Designing a minibinder against a GFA family protein

The target is a GFA family protein from Alphaproteobacteria.

Target sequence: MSDPIYQGGCLCGQVRWRAGGEPANVRFCHCRLCQRAVGGPFFARAIFLESIFEWSGEVTRWATSPRVDRLSCARCGTPLFAEPKDAPARLGVSLATFDDRNAVQPTAHIWVSEKVAWLALDDGLPRHAQGFAPTSHPTEAPDPC

Starting binder sequence: NEYDEIVRLAEQGNMEAFEKLLLIAKERKKKGDPRARRSRRDVRRIFRVLLKTQPEAVRELLQ

The two are predicted to dock like this:
């Protein structure tokens, strides 16, 4: 039996989403692409496995980089999802689109090297200059998420 | 069978096996395979455990 643990949608309501499990991670991304994509100082998103995530409604799809598509509501323009093109299949969901906006908590800031100076951070969360730093240290891509 | 072995390895914390399970679940969902419900359930069950036991590996896999 599958219950939605989380759900949400765009401002006008024609795009709705649900997730049947916990997110793999929740983060603030400060990169310039995220800033422009969402129209704010950062993109707060939860990463869900695609296999436990469903959505309906009409979206516009925009390839903001070779690695990531951004999906927004085709009617109202709400930025909803960031969809990496590489495996494993997953997508990032805007925290601003959760019906319960406090249902999840970010655990880190990424790409703070591109953070705007006028926003002060004081939440005590880990700050990563770029993406989460795995064993692969050489930066293979100049563009963030 | 091969699916059951992948599930068994993923249950034991093998991240490569978990990644294979994710690919199988995606393909089954996309094609409307009647086994998709089981694959989704297996992914959810194993993922919940891995989030607790190997949170950094999960984050690296799914960032």
């Amino acid at each position: 039996m599958s219950d939605p643990i989380y759900q949400g949608g765009c401002l006008c309501g024609q795009v709705r989403w649900r997730a049947g499990g916990e997110p793999a991670n929740v983060r603030f991304c400060h990169c310039r692409l995220c800033q422009r994509a969402v129209g704010g100082p950062f993109f707060a998103r939860a990463i869900f496995l695609e296999s436990i995530f469903e959505w309906s409604g009409e979206v516009t799809r925009w390839a903001t980089s070779p690695r990531v598509d951004r999906l927004s509501c085709a009617r109202c323009g709400t930025p909803l999802f960031a969809e990496p093109k590489d495996a494993p299949a997953r997508l990032g969901v805007s925290l601003a689109t959760f019906d319960d906006r406090n249902a999840v908590q970010p655990t880190a800031h990424i790409w703070v090297s591109e953070k705007v100076a006028w926003l002060a951070l004081d939440d005590g969360l880990p700050r990563h200059a770029q993406g989460f730093a795995p064993t692969s240290h050489p930066t293979e891509a100049p563009d963030p998420c | 069978n091969e699916y059951d072995e992948i599930v068994r390895l993923a249950e034991q914390g093998n991240m490569e096996a978990f990644e294979k399970l994710l690919l199988i679940a995606k393909e089954r969902k996309k094609k409307g395979d009647p086994r998709a419900r089981r694959s989704r359930r297996d992914v959810r069950r194993i993922f919940r455990v891995l989030l607790k036991t190997q949170p950094e590996a999960v984050r690296e896999l799914l960032q």

All structures and outcomes here are computed predictions, and none has been confirmed by experiment.

Q: The binder's last residue, Gln63, rests against target Phe132 and hydrogen-bonds to its backbone, while its own backbone bonds to target Arg90. What does the mutation Gln63 to Ile do?

A: Computed binding drops sharply, so the starting design remains the incumbent, the best so far and the basis for the next step. The variant cannot be placed reliably on the target. Isoleucine has no side-chain amide, and losing the bond to Phe132 is a likely cost.

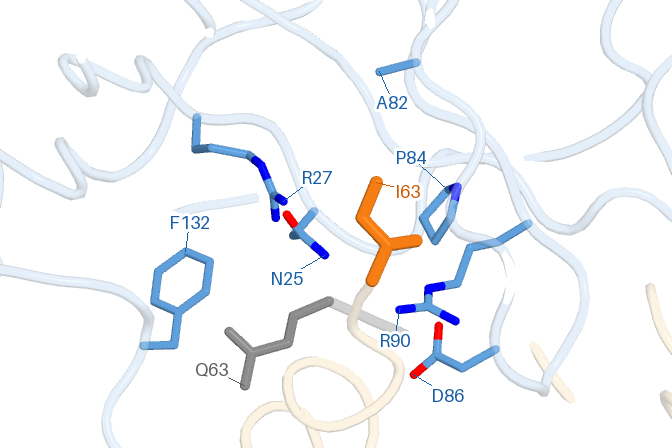
Gln63 to Ile, overlaid on the incumbent's pose, with the old side chain in gray, the new one in orange and target residues, including Arg90 and Phe132, in blue. Each close-up shows one of several predicted models, with close polar atoms joined by dashes; a bond that most other predictions lack is treated as absent in the text.

Q: On binder helix 2, Lys26 touches target Ala89, and Lys29 hydrogen-bonds to the backbones of target Glu50 and Phe53. What follows from Lys26 to Phe together with Lys29 to Val?

A: The pair is expected to hurt badly, and no dependable binding arrangement emerges. Valine cannot replace lysine's hydrogen bonds, though either mutation could be responsible.

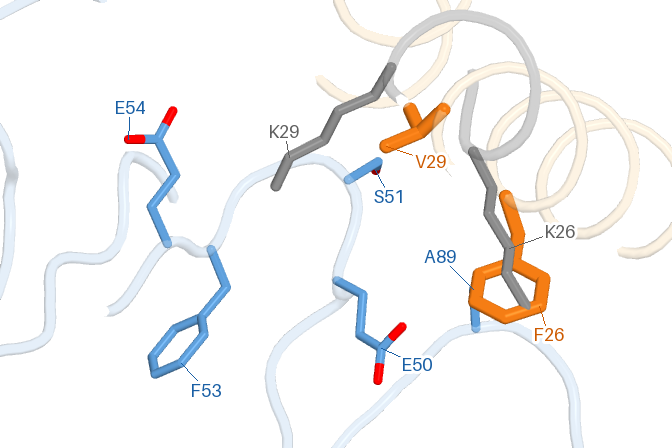
Lys26 to Phe and Lys29 to Val, near target Glu50, Phe53 and Ala89.

Q: Val58, on binder helix 4, sits against target Ala24. What if Val58 to Phe accompanies Lys29 to Val, at the position that bonds to target Glu50 and Phe53?

A: Again computed binding falls steeply, leaving the new contacts uncertain. Suspicion falls on the loss of Lys29, shared with the previous step, but neither step tests it alone.

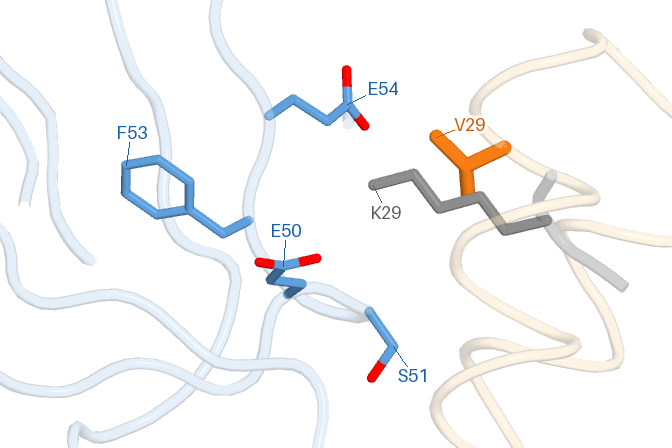
Lys29 to Val, with target Glu50, Ser51, Phe53 and Glu54.

Q: Arg44, on binder helix 3, touches target Gly20 and hydrogen-bonds to its backbone. How does Arg44 to Tyr fare?

A: Computed binding is about level, and the incumbent keeps its arginine. The tyrosine lies against target Gly21 and Ile52, so packing by its ring may make up for the lost hydrogen bond.

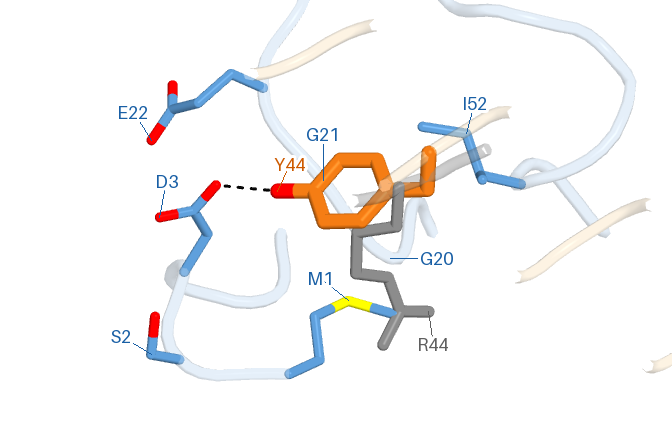
Arg44 to Tyr, beside target Gly20, Gly21 and Ile52.

Q: Back at the binder's tail, which meets target Arg90 and Phe132, what comes of Gln63 to Val?

A: A large loss of computed binding results, with no trustworthy placement of the binder. Like isoleucine, valine is branched and nonpolar, which suggests that glutamine's reach and polar tip matter here.

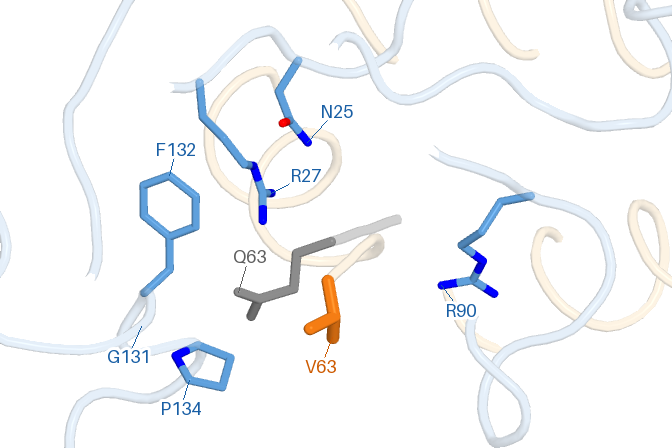
Gln63 to Val, with target Asn25, Arg90 and Phe132.

Q: On binder helix 3, Leu51 touches target Ala24, and Arg44 bonds to target Gly20. What is the effect of Arg44 to Gln with Leu51 to Phe?

A: Computed binding goes down. Gln44 keeps the bond to Gly20 and touches target Ile52, while Phe51 still meets Ala24. These contacts do not explain the decline or show which mutation causes it.

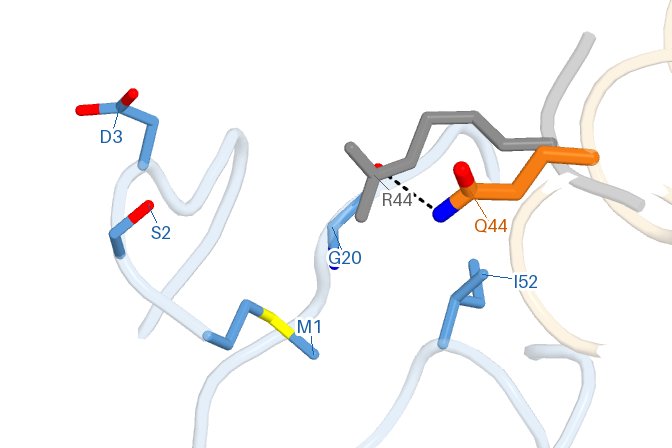
Arg44 to Gln, near target Gly20 and Ile52.

Q: Leu62, in the binder's tail, nestles among target Ala24, Leu49, Pro88 and Arg90. What happens with Leu62 to Gln?

A: This mutation is expected to hurt. The binder's position becomes uncertain, but a polar amide is probably a poor match for such a largely nonpolar patch.

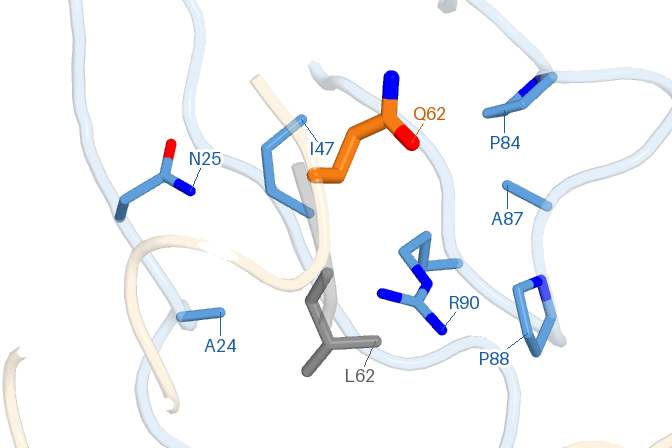
Leu62 to Gln, among target Ala24, Ile47, Pro88 and Arg90.

Q: The ring of Phe47, on binder helix 3, lies against target Pro23, Ala24 and Leu49. How does the design respond to Phe47 to Ser?

A: Its computed binding plunges, and the model offers no reliable complex. Serine is small and polar, so it presumably leaves bare the hydrophobic surface that the ring covers.

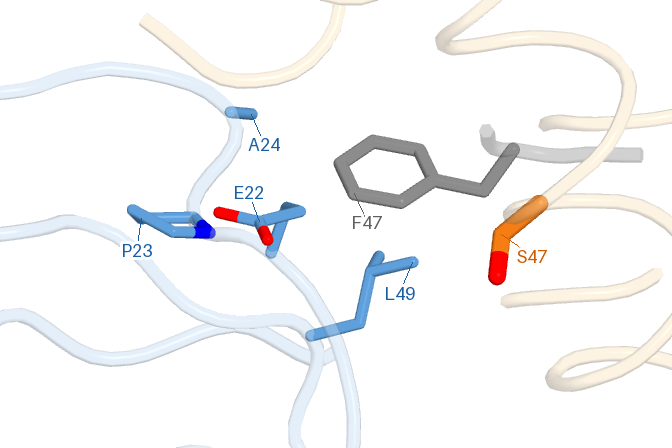
Phe47 to Ser, with target Glu22, Pro23, Ala24 and Leu49.

Q: Binder Val58 contacts target Ala24. What does Val58 to Trp do on its own?

A: It lowers computed binding. The tryptophan makes no consistent contact with the target. Elsewhere, binder Phe18, Arg40 and Arg44 pick up target Leu49, Ile52 and Gly21, respectively, while binder Arg59 stops packing against target Asn25. The large ring may fail to fit where valine does, shifting the binder.

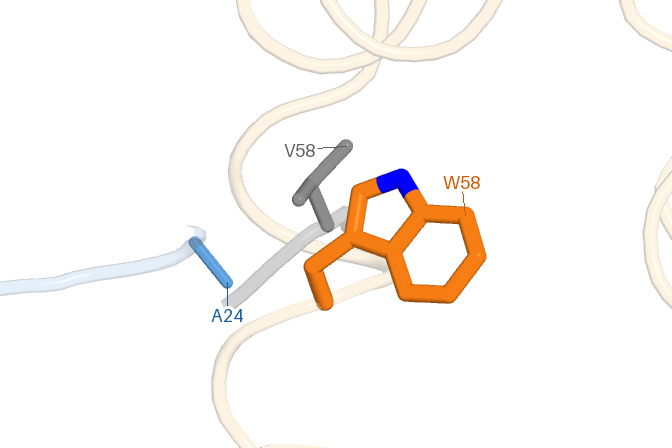
Val58 to Trp, shown with target Ala24.

Q: On binder helix 3, Arg40 only grazes target Ser51 and Ile52, while Leu51 meets target Ala24. What about Arg40 to Glu combined with Leu51 to Phe?

A: Together they are expected to hurt, and the modelled arrangement is too uncertain to read. Both steps containing Phe51 lose ground, which hints that the ring is unwelcome, but the charge reversal at binder position 40 could also contribute.

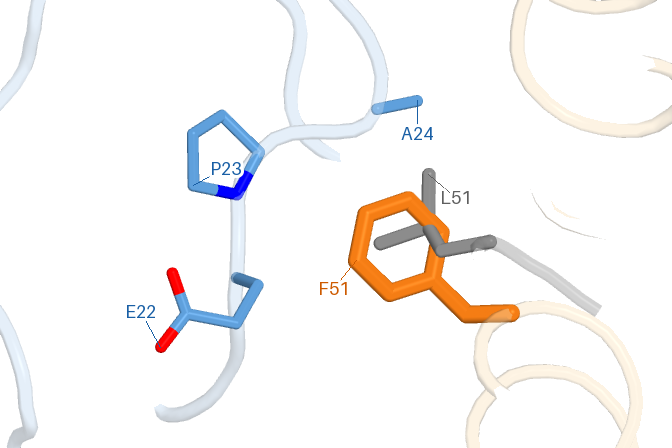
Leu51 to Phe, near target Glu22, Pro23 and Ala24.

Q: How does Gln63 to Trp play out, where the binder's glutamine bonds to target Arg90 and Phe132?

A: Computed binding declines, though less than with isoleucine or valine, and the binder again has no clear placement. A broad ring might recover some packing without reproducing the geometry of glutamine's hydrogen bond.

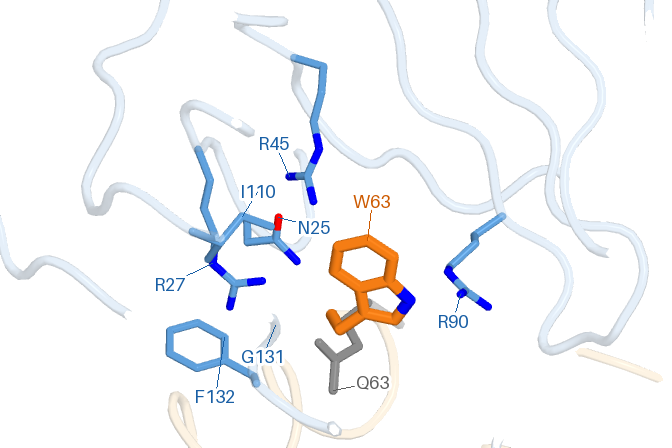
Gln63 to Trp, with target Arg27, Arg90 and Phe132.

Q: Binder Phe47 covers target Pro23, Ala24 and Leu49. What is the result of Phe47 to Arg?

A: This is expected to hurt greatly, and the starting design is still the incumbent. No new contacts can be assigned with confidence. Arginine is large but charged, so this step and the serine step together suggest that the patch favors an aromatic or nonpolar face.

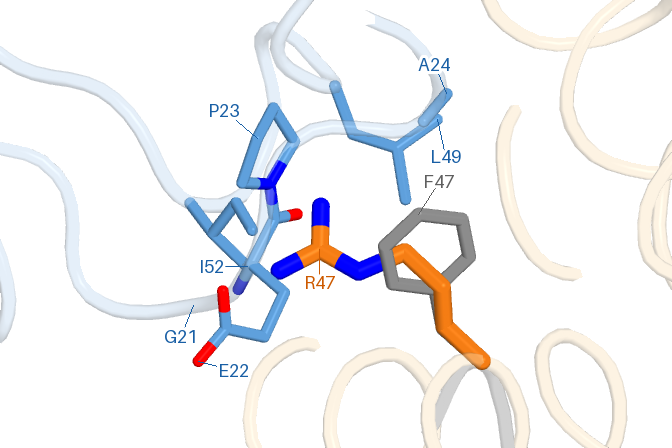
Phe47 to Arg, overlaid on the incumbent's pose beside target Pro23, Ala24 and Leu49.

Q: Binder Leu62 touches target Ala24, Leu49, Pro88 and Arg90. Where does Leu62 to Phe lead?

A: Computed binding goes up, and this variant becomes the incumbent. Phe62 contacts target Ala24, Leu49, Arg90 and now Ile47, so the ring probably fills the nonpolar patch more fully than leucine does.

Other contacts shift too. Binder Leu23 meets target Pro88, binder Val43 meets target Leu49, and binder Lys26 bonds to the backbone of target Ala87. Binder Leu22, Arg59 and Leu61 lose their packing against target Leu49, Phe132 and Pro88, respectively.

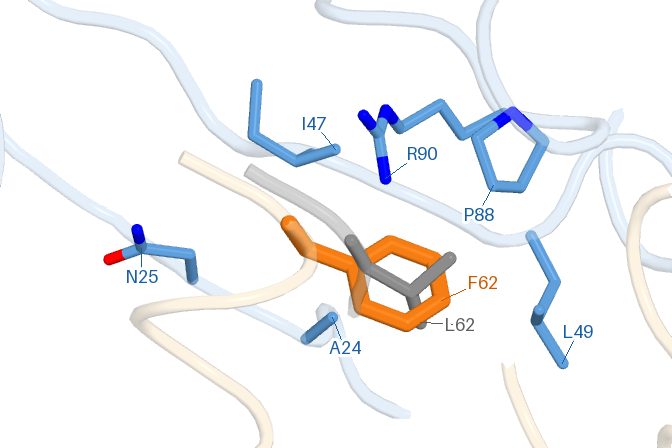
Leu62 to Phe, among target Ala24, Ile47, Leu49 and Arg90.

Q: With Phe62 carried forward, Leu22 and Leu23 on binder helix 2 both lean on target Pro88. What do Leu22 to Thr and Leu23 to Met do together?

A: They are expected to help a great deal, and both join the incumbent. Thr22 touches target Leu49, Pro88 and Ala89 and hydrogen-bonds to the Ala89 backbone, while Met23 lies against target Ala87 and Ala89. Binder Lys26 trades its bond to Ala87 for contact with target Glu50. Binder Arg59 and Leu61 regain target Phe132 and Pro88, although Leu61 loses a backbone bond to target Arg90.

A compact polar residue beside a flexible nonpolar one may follow this target loop better than two leucines, but the gain cannot be assigned to either mutation alone.

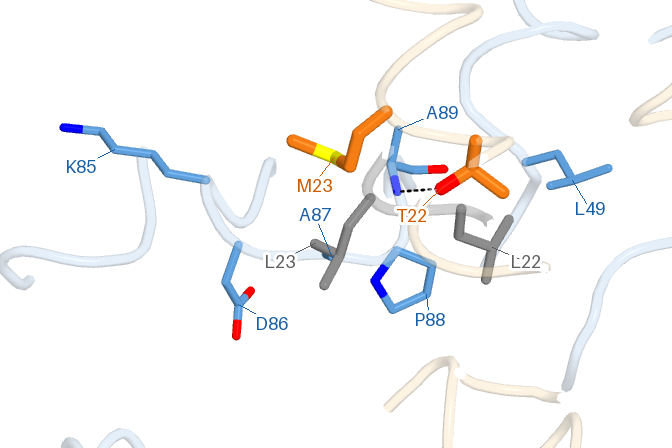
Leu22 to Thr and Leu23 to Met, with target Leu49, Ala87, Pro88 and Ala89.

Q: In this incumbent, binder Phe47 rests on target Ala24 and Leu49. What does Phe47 to Tyr change?

A: Computed binding rises, so Tyr47 is carried forward. It keeps both contacts and adds hydrogen bonds to the backbones of target Glu22 and Ala24. The likely advantage is that tyrosine retains the ring that serine and arginine lack while bringing a hydroxyl within reach of the backbone.

Meanwhile, binder Arg40 gains a salt bridge to target Glu50, and binder Arg44 touches target Ser51 and bonds to its backbone. Binder Arg59 loses contact with target Phe132.

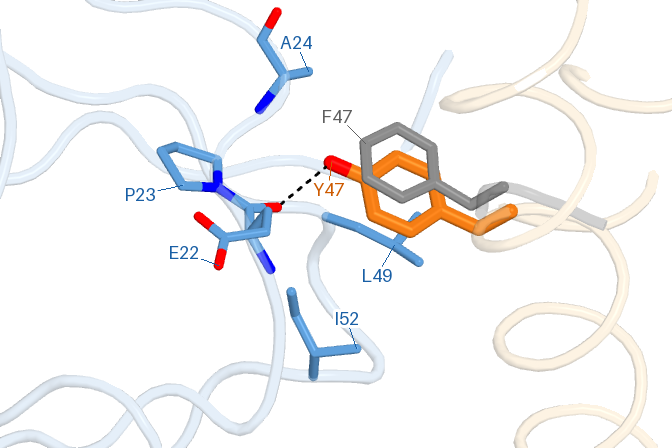
Phe47 to Tyr, beside target Glu22, Ala24 and Leu49.

Q: Binder Thr22 contacts target Leu49, Pro88 and Ala89 and bonds to the Ala89 backbone. How does Thr22 to Tyr compare?

A: Computed binding goes down sharply, and the incumbent keeps threonine. Tyr22 retains those contacts and even adds a bond to the backbone of target Glu50. Binder Lys26 gains a salt bridge to that glutamate, and binder Arg59 regains target Phe132.

However, binder Glu19 loses target Ala87 and Pro88, and binder Met23 loses target Ala89. The bulky ring may push this part of helix 2 away from the loop, at a cost that the added bonds do not repay.

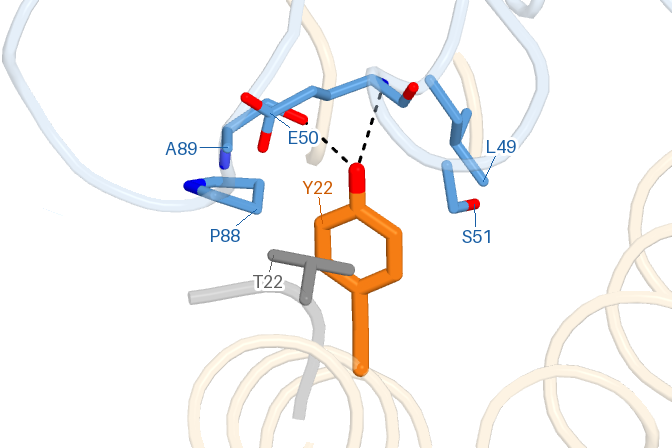
Thr22 to Tyr, with target Leu49, Glu50, Pro88 and Ala89.

The best design of the series carries Leu22 to Thr, Leu23 to Met, Phe47 to Tyr and Leu62 to Phe. Its computed binding is far above that of the start, and its interface is predicted with confidence.

Final binder sequence: NEYDEIVRLAEQGNMEAFEKLTMIAKERKKKGDPRARRSRRDVRRIYRVLLKTQPEAVRELFQ

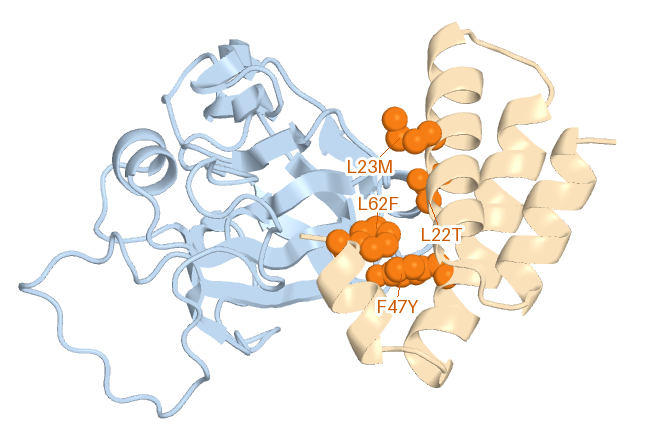
The whole final complex, with the target in pale blue, the binder in pale orange and the side chains that differ from the start as orange spheres.

The predictions favor a binder that covers the nonpolar surface around target Ala24, Ile47 and Leu49 with two aromatic rings. Phenylalanine suits binder position 62, and tyrosine suits position 47, where it also bonds to the target backbone. Against the target loop from Ala87 to Ala89, they favor compact, hydrogen-bonding Thr22 paired with flexible Met23. At binder position 63, glutamine, with its bond to the backbone of target Phe132, outranks every replacement tried. Binder position 44 appears more tolerant, accepting tyrosine in the starting design.

The same predictions argue against giving up the ring at binder position 47, a polar amide at 62, hydrophobic replacements at 63, and bulky aromatics at 22 or 58. Valine at 29 and phenylalanine at 51 also call for caution, though each appears only alongside another mutation. Overall, the favored side chains fit the space available, cover nonpolar surface and offer hydrogen bonds to the target's exposed backbone.